# Shaping a nanobody against an LCCL domain protein

The target is an LCCL domain-containing protein from Spirochaetia, and the sequence used here may be one domain of it.

Target sequence: MRIKWILPILSVVALAACGPKPIDVQCTDSVQKIKTMTEGKNEFAVKCPAGCGQGSIWGTDIYTTDSSICKAALHAGVIKQDGGKVSVELLPGQDSYEGSERNGVTTSSWPSYGSSFKVK

The site lies mostly on loops, including target W58, D66, G93 to D95 and S109 to G114. Strand residues such as L90 and helical residues such as K35 and T38 complete it.

The binder is a nanobody with three variable loops, CDR1, CDR2 and CDR3. Positions are counted sequentially along each chain, without an antibody numbering scheme.

Starting sequence: QVQLQESGGGLVQAGGSLRLSCAASGSITSKYSFGWYRQAPGKEREQVAGIASSGRTAYADSVKGRFTISRDNDTVYLQMNSLKPEDTAVYYCAAYDSSKRGTWGGQIYWGQGTQVTVSS

Computed backbone of the complex, before any changes:
Amino acid sequence: MRIKWILPILSVVALAACGPKPIDVQCTDSVQKIKTMTEGKNEFAVKCPAGCGQGSIWGTDIYTTDSSICKAALHAGVIKQDGGKVSVELLPGQDSYEGSERNGVTTSSWPSYGSSFKVK
Amino acid sequence: QVQLQESGGGLVQAGGSLRLSCAASGSITSKYSFGWYRQAPGKEREQVAGIASSGRTAYADSVKGRFTISRDNDTVYLQMNSLKPEDTAVYYCAAYDSSKRGTWGGQIYWGQGTQVTVSS
């Protein structure tokens, strides 16, 4: 007489409900460029490749949504040159954005823009 | 419901100057902000210069001291001096309503672009 064991497989297979999968981005991709991938969410994660530092970026801590996400993450200190996961939070636009140099990244000032983001 | 028409592009030798114009028409108000963008073949479109509805300006680092954005009513100008071959691109005028402050901002209106070619 043999007893069949049924393994509990529930905890390993339910990955789709565990949280949002980060959006794979290129080093220069902006929030504006990936808009359709965000499904209209105001918070989402991206995965930055290693070696990012390219692209245009405006602001400090709060950036224009046409700024490169991964370069902003380097500037803010959220990632290093090895890349990684970046959480993006959308914010309202501002009447000015001040550039700065942080973590080896220089950003530019911009006079006004309709939407913003920060990284964490 | 905003229409933008660029003009003033062309072929110029390195060290030369060009003045781009952007005539805006339609539902333009004093609350609109404008920008000049450019796109070289195989590259992302990048911000070059911006002018907020308040008159505040900002420039990309690559053009500071060489380019000047200005506005006269519904016409926006980009004076480009000391041109270099790397300034070769299609230049686009953009406009948006600065009174709209959302996480995705308001409608961005684009012109059709004007070609600038700087030969050595």

All structures and outcomes here are computed, and none has been checked by experiment. Each variant is made from the running best and compared with it, beginning with the starting design, which the model cannot place on the target with confidence.

## The binder's three loops

What comes of G to H at position 50 in CDR2, with Y to P at position 96 and K to I at position 100 in CDR3? Predicted binding is reduced, so the starting design stays. Neither design has a dependable placement, which leaves no contacts to explain the loss.

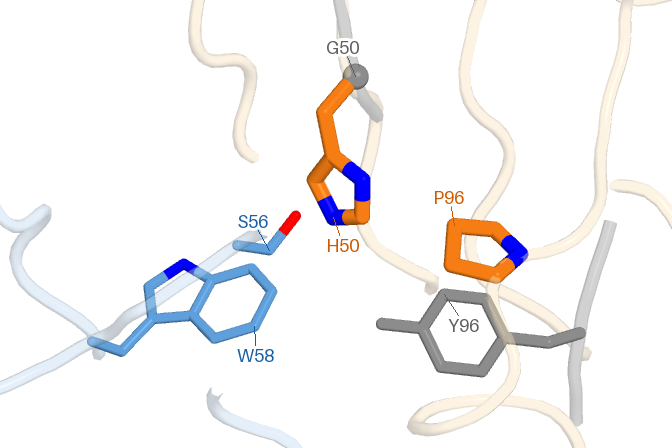
Y to P at position 96 and G to H at position 50 near target S56 and W58, with old side chains gray, new ones orange and target residues blue. These views use one predicted model apiece and draw its polar contacts as dashes; the text follows the consensus of the predictions, so the two can differ.

How does the binder fare with G to L at position 50, R to L at position 56 and R to Y at position 101? It is a poorer predicted binder and is set aside. CDR2 becomes more hydrophobic, and both it and CDR3 lose a positive charge, but the pose is too uncertain to show what matters.

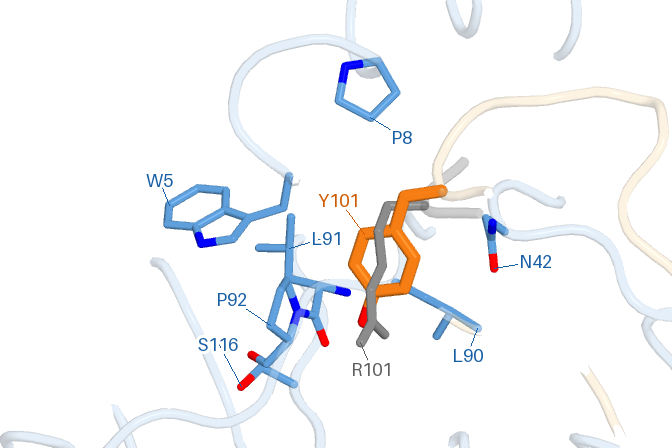
R to Y at position 101, with target residues including N42, L90, L91 and P92.

What about A to I at position 52, T to R at position 57 and G to S at position 105? By the model, this variant is less likely to bind than the start. All three side chains grow, two in CDR2 and one in CDR3, without a clear binding mode emerging.

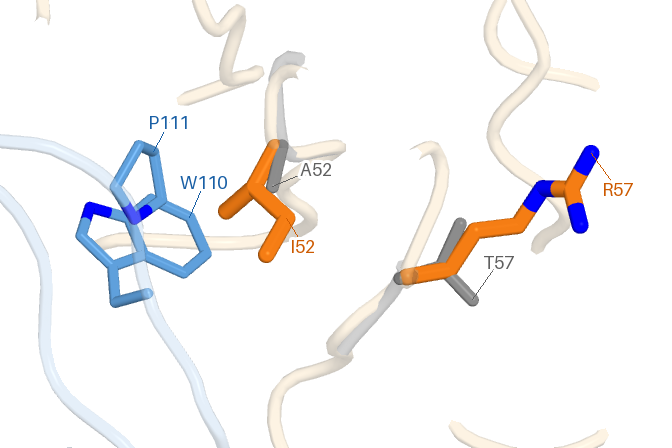
A to I at position 52 and T to R at position 57, beside target W110 and P111.

What follows from S to F at position 33, Y to H at position 59 and R to Y at position 101? These changes, one in each loop, are predicted to diminish binding and are dropped. The placement remains doubtful, so the cause is unknown.

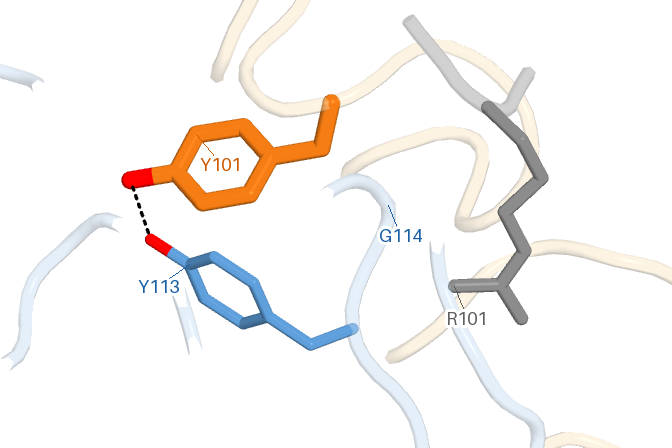
R to Y at position 101, with target Y113 and G114.

How do S to K at position 33, A to F at position 52 and K to Y at position 100 compare with the start? They make a poorer predicted binder. A new charge in CDR1 and aromatic rings in the other loops yield no contacts that can be trusted.

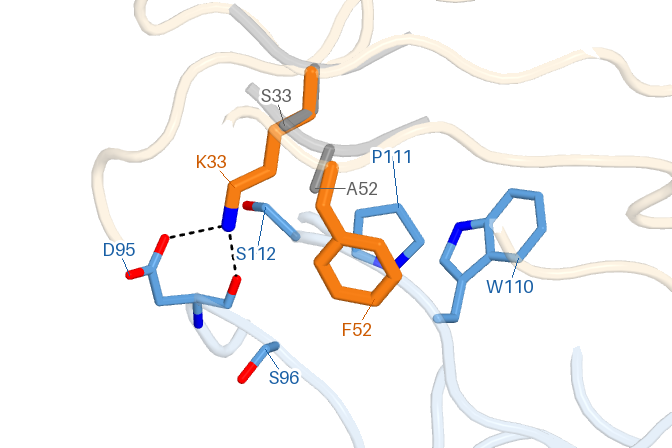
A to F at position 52 and S to K at position 33, near target D95, W110, P111 and S112.

What does T to V at position 57 do alone? Predicted binding is essentially unchanged, and the start remains the running best. This CDR2 change swaps a hydroxyl for a methyl group at similar size, and the pose stays unresolved.

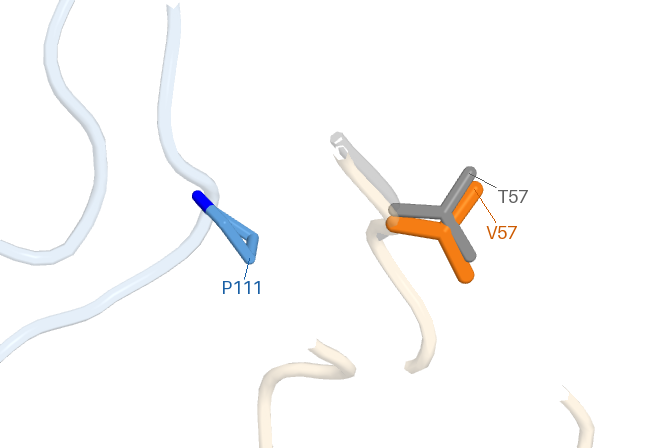
T to V at position 57, beside target P111.

What happens with A to F at position 58, R to D at position 101 and T to F at position 103? Predicted binding is reduced, and nothing is kept. The variant adds two rings and reverses a CDR3 charge, but no reliable structure tells their effects apart.

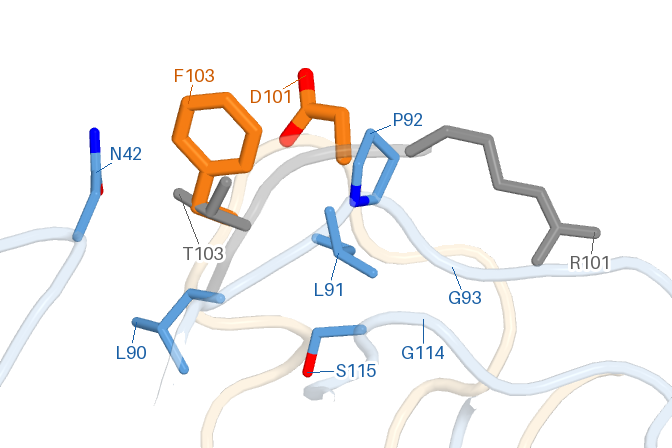
T to F at position 103 and R to D at position 101, near target N42, L90, P92 and G114.

Where do G to K at position 50, I to F at position 51 and T to H at position 103 lead? They give a far better predicted binder, which becomes the running best. A well-defined pose now appears. In CDR2, binder K50 lies against target W58 and W110 and forms a salt bridge with target D66. Lysine suits such a spot, since its hydrocarbon stem can rest on rings while its charged tip reaches an acid.

In CDR3, binder H103 nestles against target N42, L90 and L91, whereas binder F51 has no consistent contact. K50 and H103 are the likelier contributors, though this variant isolates neither.

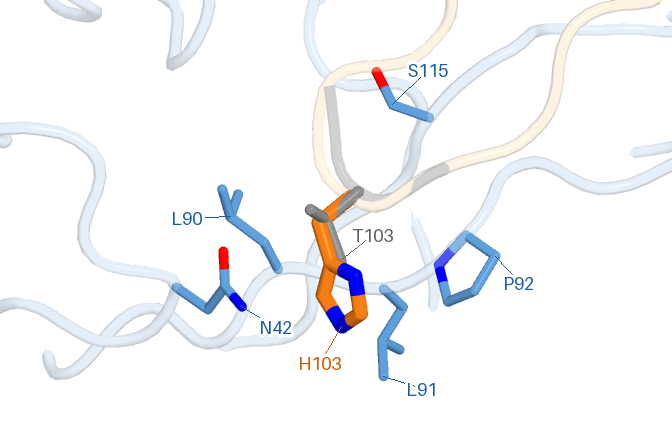
T to H at position 103, with target N42, L90, L91, P92 and S115.

## Along the target loop from S109 to G114

What is the effect of K to S at position 50, A to L at position 58 and S to T at position 98? Predicted binding is greatly reduced, and the running best stands. The defined pose disappears. Serine cannot reproduce the salt bridge of binder K50, and leucine may crowd target W58 and W110, where binder A58 fits. The backbone hydrogen bond from binder S98 to target S112 could also be disturbed.

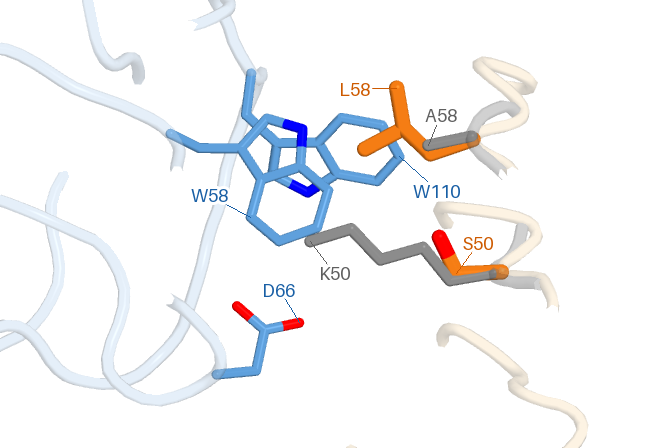
K to S at position 50 and A to L at position 58, with target W58, D66 and W110.

How does the model respond to R to D at position 56, K to D at position 100 and G to S at position 102? It finds the variant less likely to bind, so the changes are dropped. Binder R56 hydrogen-bonds to the backbone of target S109 and rests on W110 and P111, while aspartate keeps only the P111 contact. Position 100 merely grazes target G114 either way.

The backbone hydrogen bond between binder position 102 and target G114 also goes, as does the bond from binder R101 to target G93. These losses probably outweigh a new contact between binder H103 and target P92.

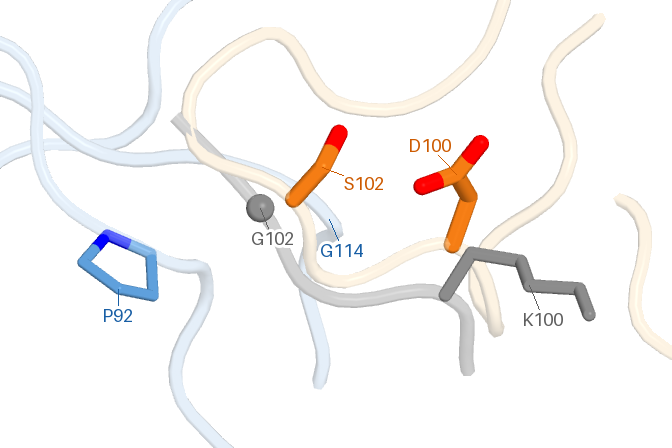
G to S at position 102 and K to D at position 100, near target P92 and G114.

What results from Y to D at position 96, S to T at position 98 and G to Y at position 105? The variant is a poorer predicted binder and is not kept. Where glycine only brushes the target, binder Y105 reaches target V31, K35 and L90 and hydrogen-bonds to T38 and the K41 backbone. Binder D96 keeps the contact with target Y113 and bonds to the G114 backbone.

However, the pose shifts, parting binder R56 from target W110 and breaking the backbone bonds of binder positions 98 and 102. New contacts may not repay the displacement of existing ones.

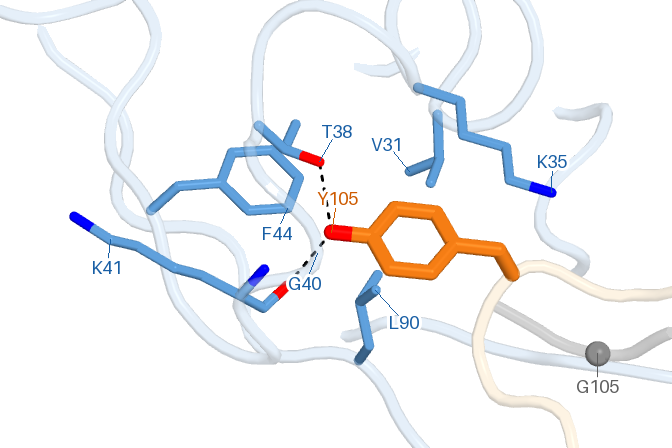
G to Y at position 105, among target residues including V31, K35, T38, K41 and L90.

What do Y to P at position 96, R to Y at position 101 and W to Y at position 104 do together? They are predicted to diminish binding sharply and are discarded. No trustworthy pose remains. In the running best, binder Y96 leans on target Y113, binder R101 pairs with target D95, and binder W104 covers target V31, K35, T38 and L90. Losing the charge pair or constraining the loop with proline could each be responsible.

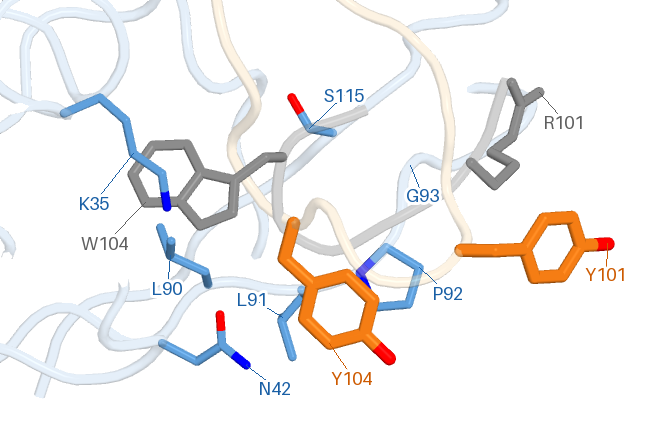
W to Y at position 104 and R to Y at position 101, near target K35, L90, P92 and G93.

And T to A at position 57, Y to L at position 96 and G to L at position 102? By the model, this variant is far less likely to bind, and the running best holds. Its placement becomes uncertain. Binder T57 has only a glancing contact with target W110, so the likelier causes are the loss of the ring against target Y113 or added bulk where binder G102 meets the backbone of target G114.

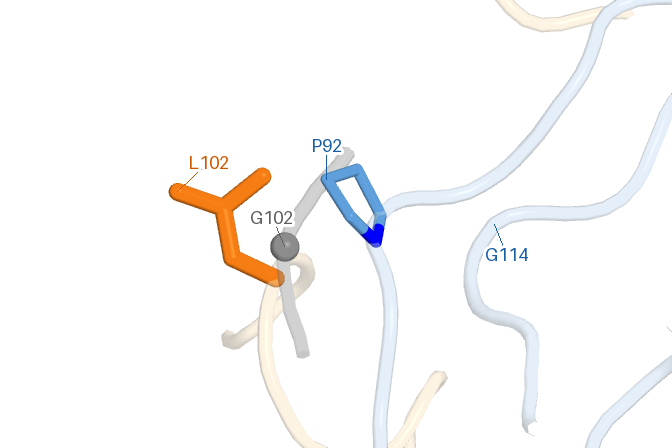
G to L at position 102, beside target P92 and G114.

How do R to S at position 56, T to S at position 57 and S to N at position 98 turn out? Predicted binding stays about level, so none is carried forward. Binder S56 loses the bond to target S109 but still touches W110 and P111, and binder N98 rests against target S112 in place of a backbone bond. Binder Y37 gains a bond to target Q32 as binder R101 loses one to target G93. Arginine therefore seems dispensable at position 56.

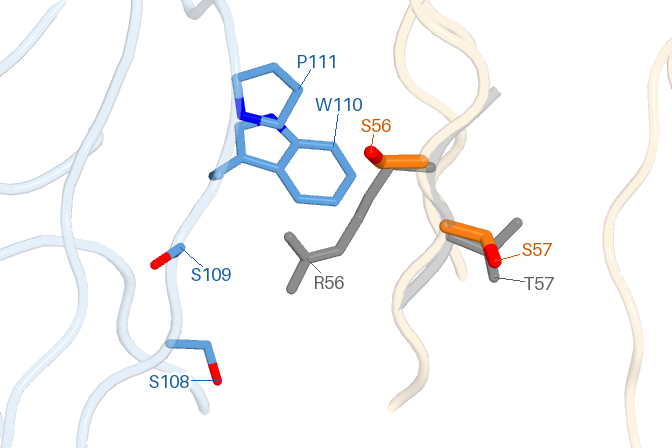
R to S at position 56 and T to S at position 57, with target S108, S109, W110 and P111.

What comes of R to K at position 56, G to S at position 102 and W to Y at position 104? Predicted binding is improved, and all three enter the running best. Binder K56 retains arginine's contacts, and here S102 preserves the backbone bond with target G114. Binder Y104 gives up target V31 but keeps K35 and L90, adds G40 and K41, and hydrogen-bonds to T38 and the K41 backbone.

A ring tipped with a hydroxyl plausibly suits this partly polar patch, although no change is isolated. Both S102 and Y104 also occur in poorer predicted binders above, so a combination's outcome need not apply to each member.

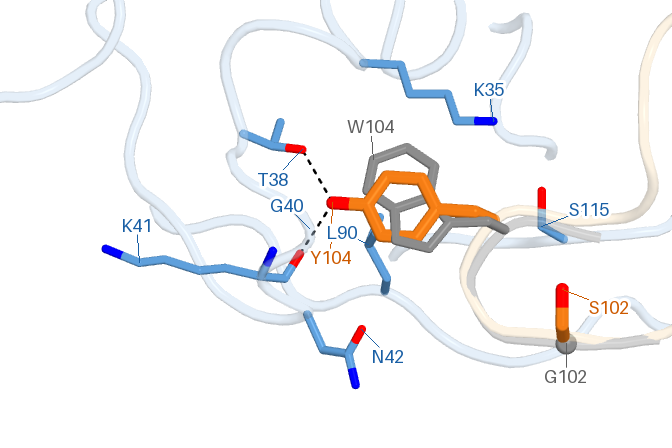
W to Y at position 104 and G to S at position 102, near target K35, T38, G40, K41 and L90.

## Around target D95 and D66

What does R to K at position 101 do by itself? It is predicted to boost binding and joins the running best. Lysine keeps arginine's salt bridge to target D95, its hydrogen bond to S112 and its contacts with G93, Q94 and G114, and it also reaches target Y113. The slimmer charged tip may fit better between these two target loops.

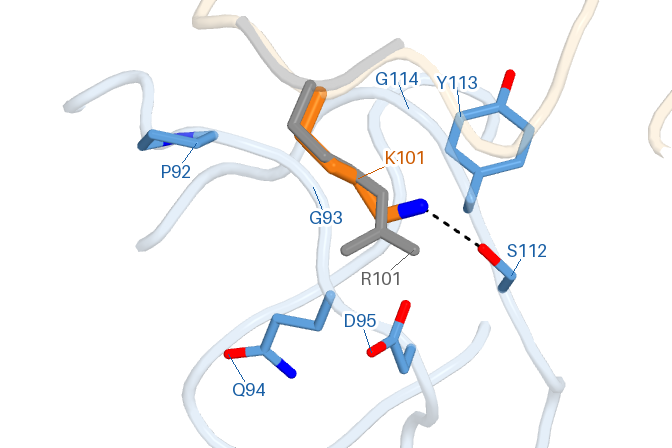
R to K at position 101, among target G93, Q94, D95, S112, Y113 and G114.

How does K to T at position 101 compare? It makes a much poorer predicted binder, so lysine stays. This one change leaves the model unable to settle on a pose. Threonine is short and uncharged and cannot form the salt bridge with target D95. A need for length and positive charge would also fit the earlier results with tyrosine and aspartate here.

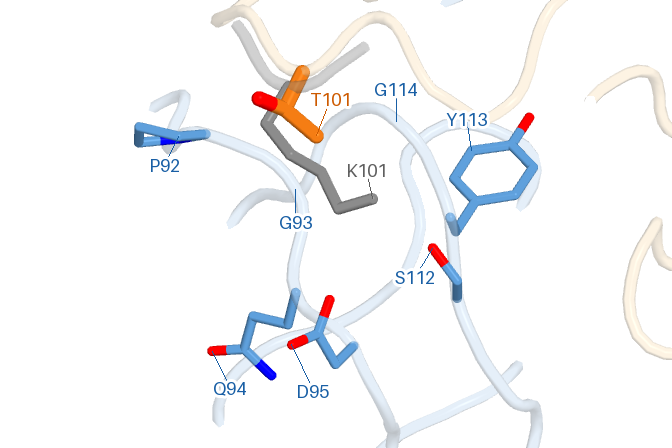
K to T at position 101, with target residues including G93, D95, S112 and Y113.

What happens with K to H at position 50? Predicted binding is greatly reduced, and lysine is retained. Histidine hydrogen-bonds to target W110 and touches P111, but lacks lysine's contact with W58 and its salt bridge to D66. Binder A52 and K56 also leave target W110, and binder Y37 loses its bond to target Q32, though binder Q47 now meets target W58. Histidine is shorter and mostly neutral, which probably makes it a poor partner for the acid.

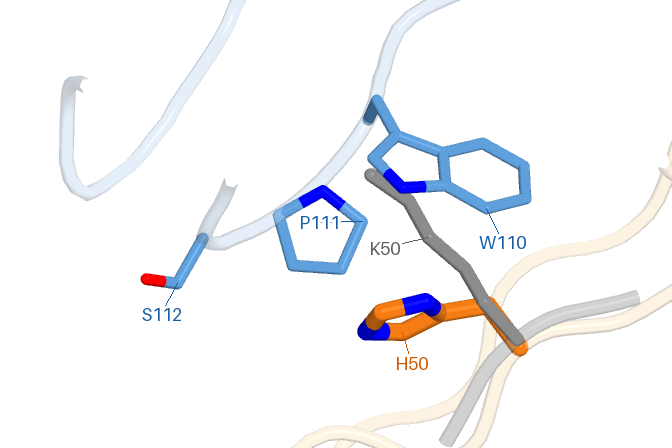
K to H at position 50, beside target W110, P111 and S112.

## The whole interface

The best design overall is the variant made by R to K at position 101, a far better predicted binder than the start, with a confidently modelled interface. It carries forward K50, F51, K56, K101, S102, H103 and Y104.

Final sequence: QVQLQESGGGLVQAGGSLRLSCAASGSITSKYSFGWYRQAPGKEREQVAKFASSGKTAYADSVKGRFTISRDNDTVYLQMNSLKPEDTAVYYCAAYDSSKKSHYGGQIYWGQGTQVTVSS

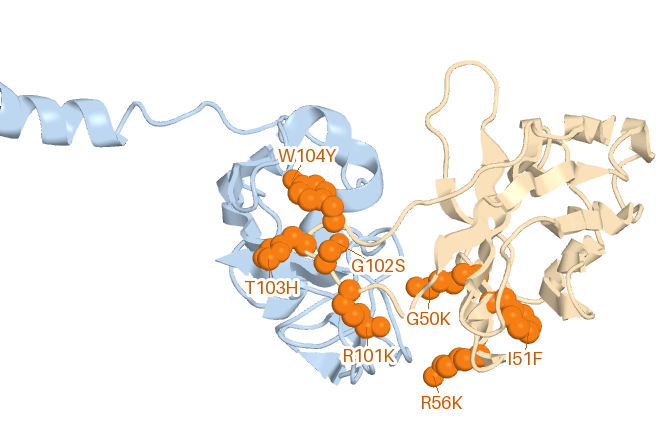
The final complex, with the target pale blue, the binder pale orange and side chains that differ from the start as orange spheres.

The predictions most clearly favor two long, positive side chains on the binder, each supported by single changes. Lysine at position 50 lies across target W58 and W110 and pairs with D66. Lysine at position 101, preferred over arginine, pairs with target D95.

With less certainty, since these changes come in groups, they favor histidine at position 103 against target N42 and L90 to P92, and tyrosine at position 104 beside target T38 and K41. They also favor keeping tyrosine at position 96 against target Y113, alanine at position 58 against the target's tryptophans, and glycine or serine at position 102, whose backbone bonds to target G114. Position 56 appears to accept lysine, arginine or serine. The binder's framework contributes too, with Y37, E44 and Q47 meeting target Q32, K33 and D66 respectively.

The predictions argue against short or uncharged residues at positions 50 and 101. More tentatively, they disfavor bulk at positions 58, 102 and 105, aspartate at position 56, and the loss of the ring at position 96.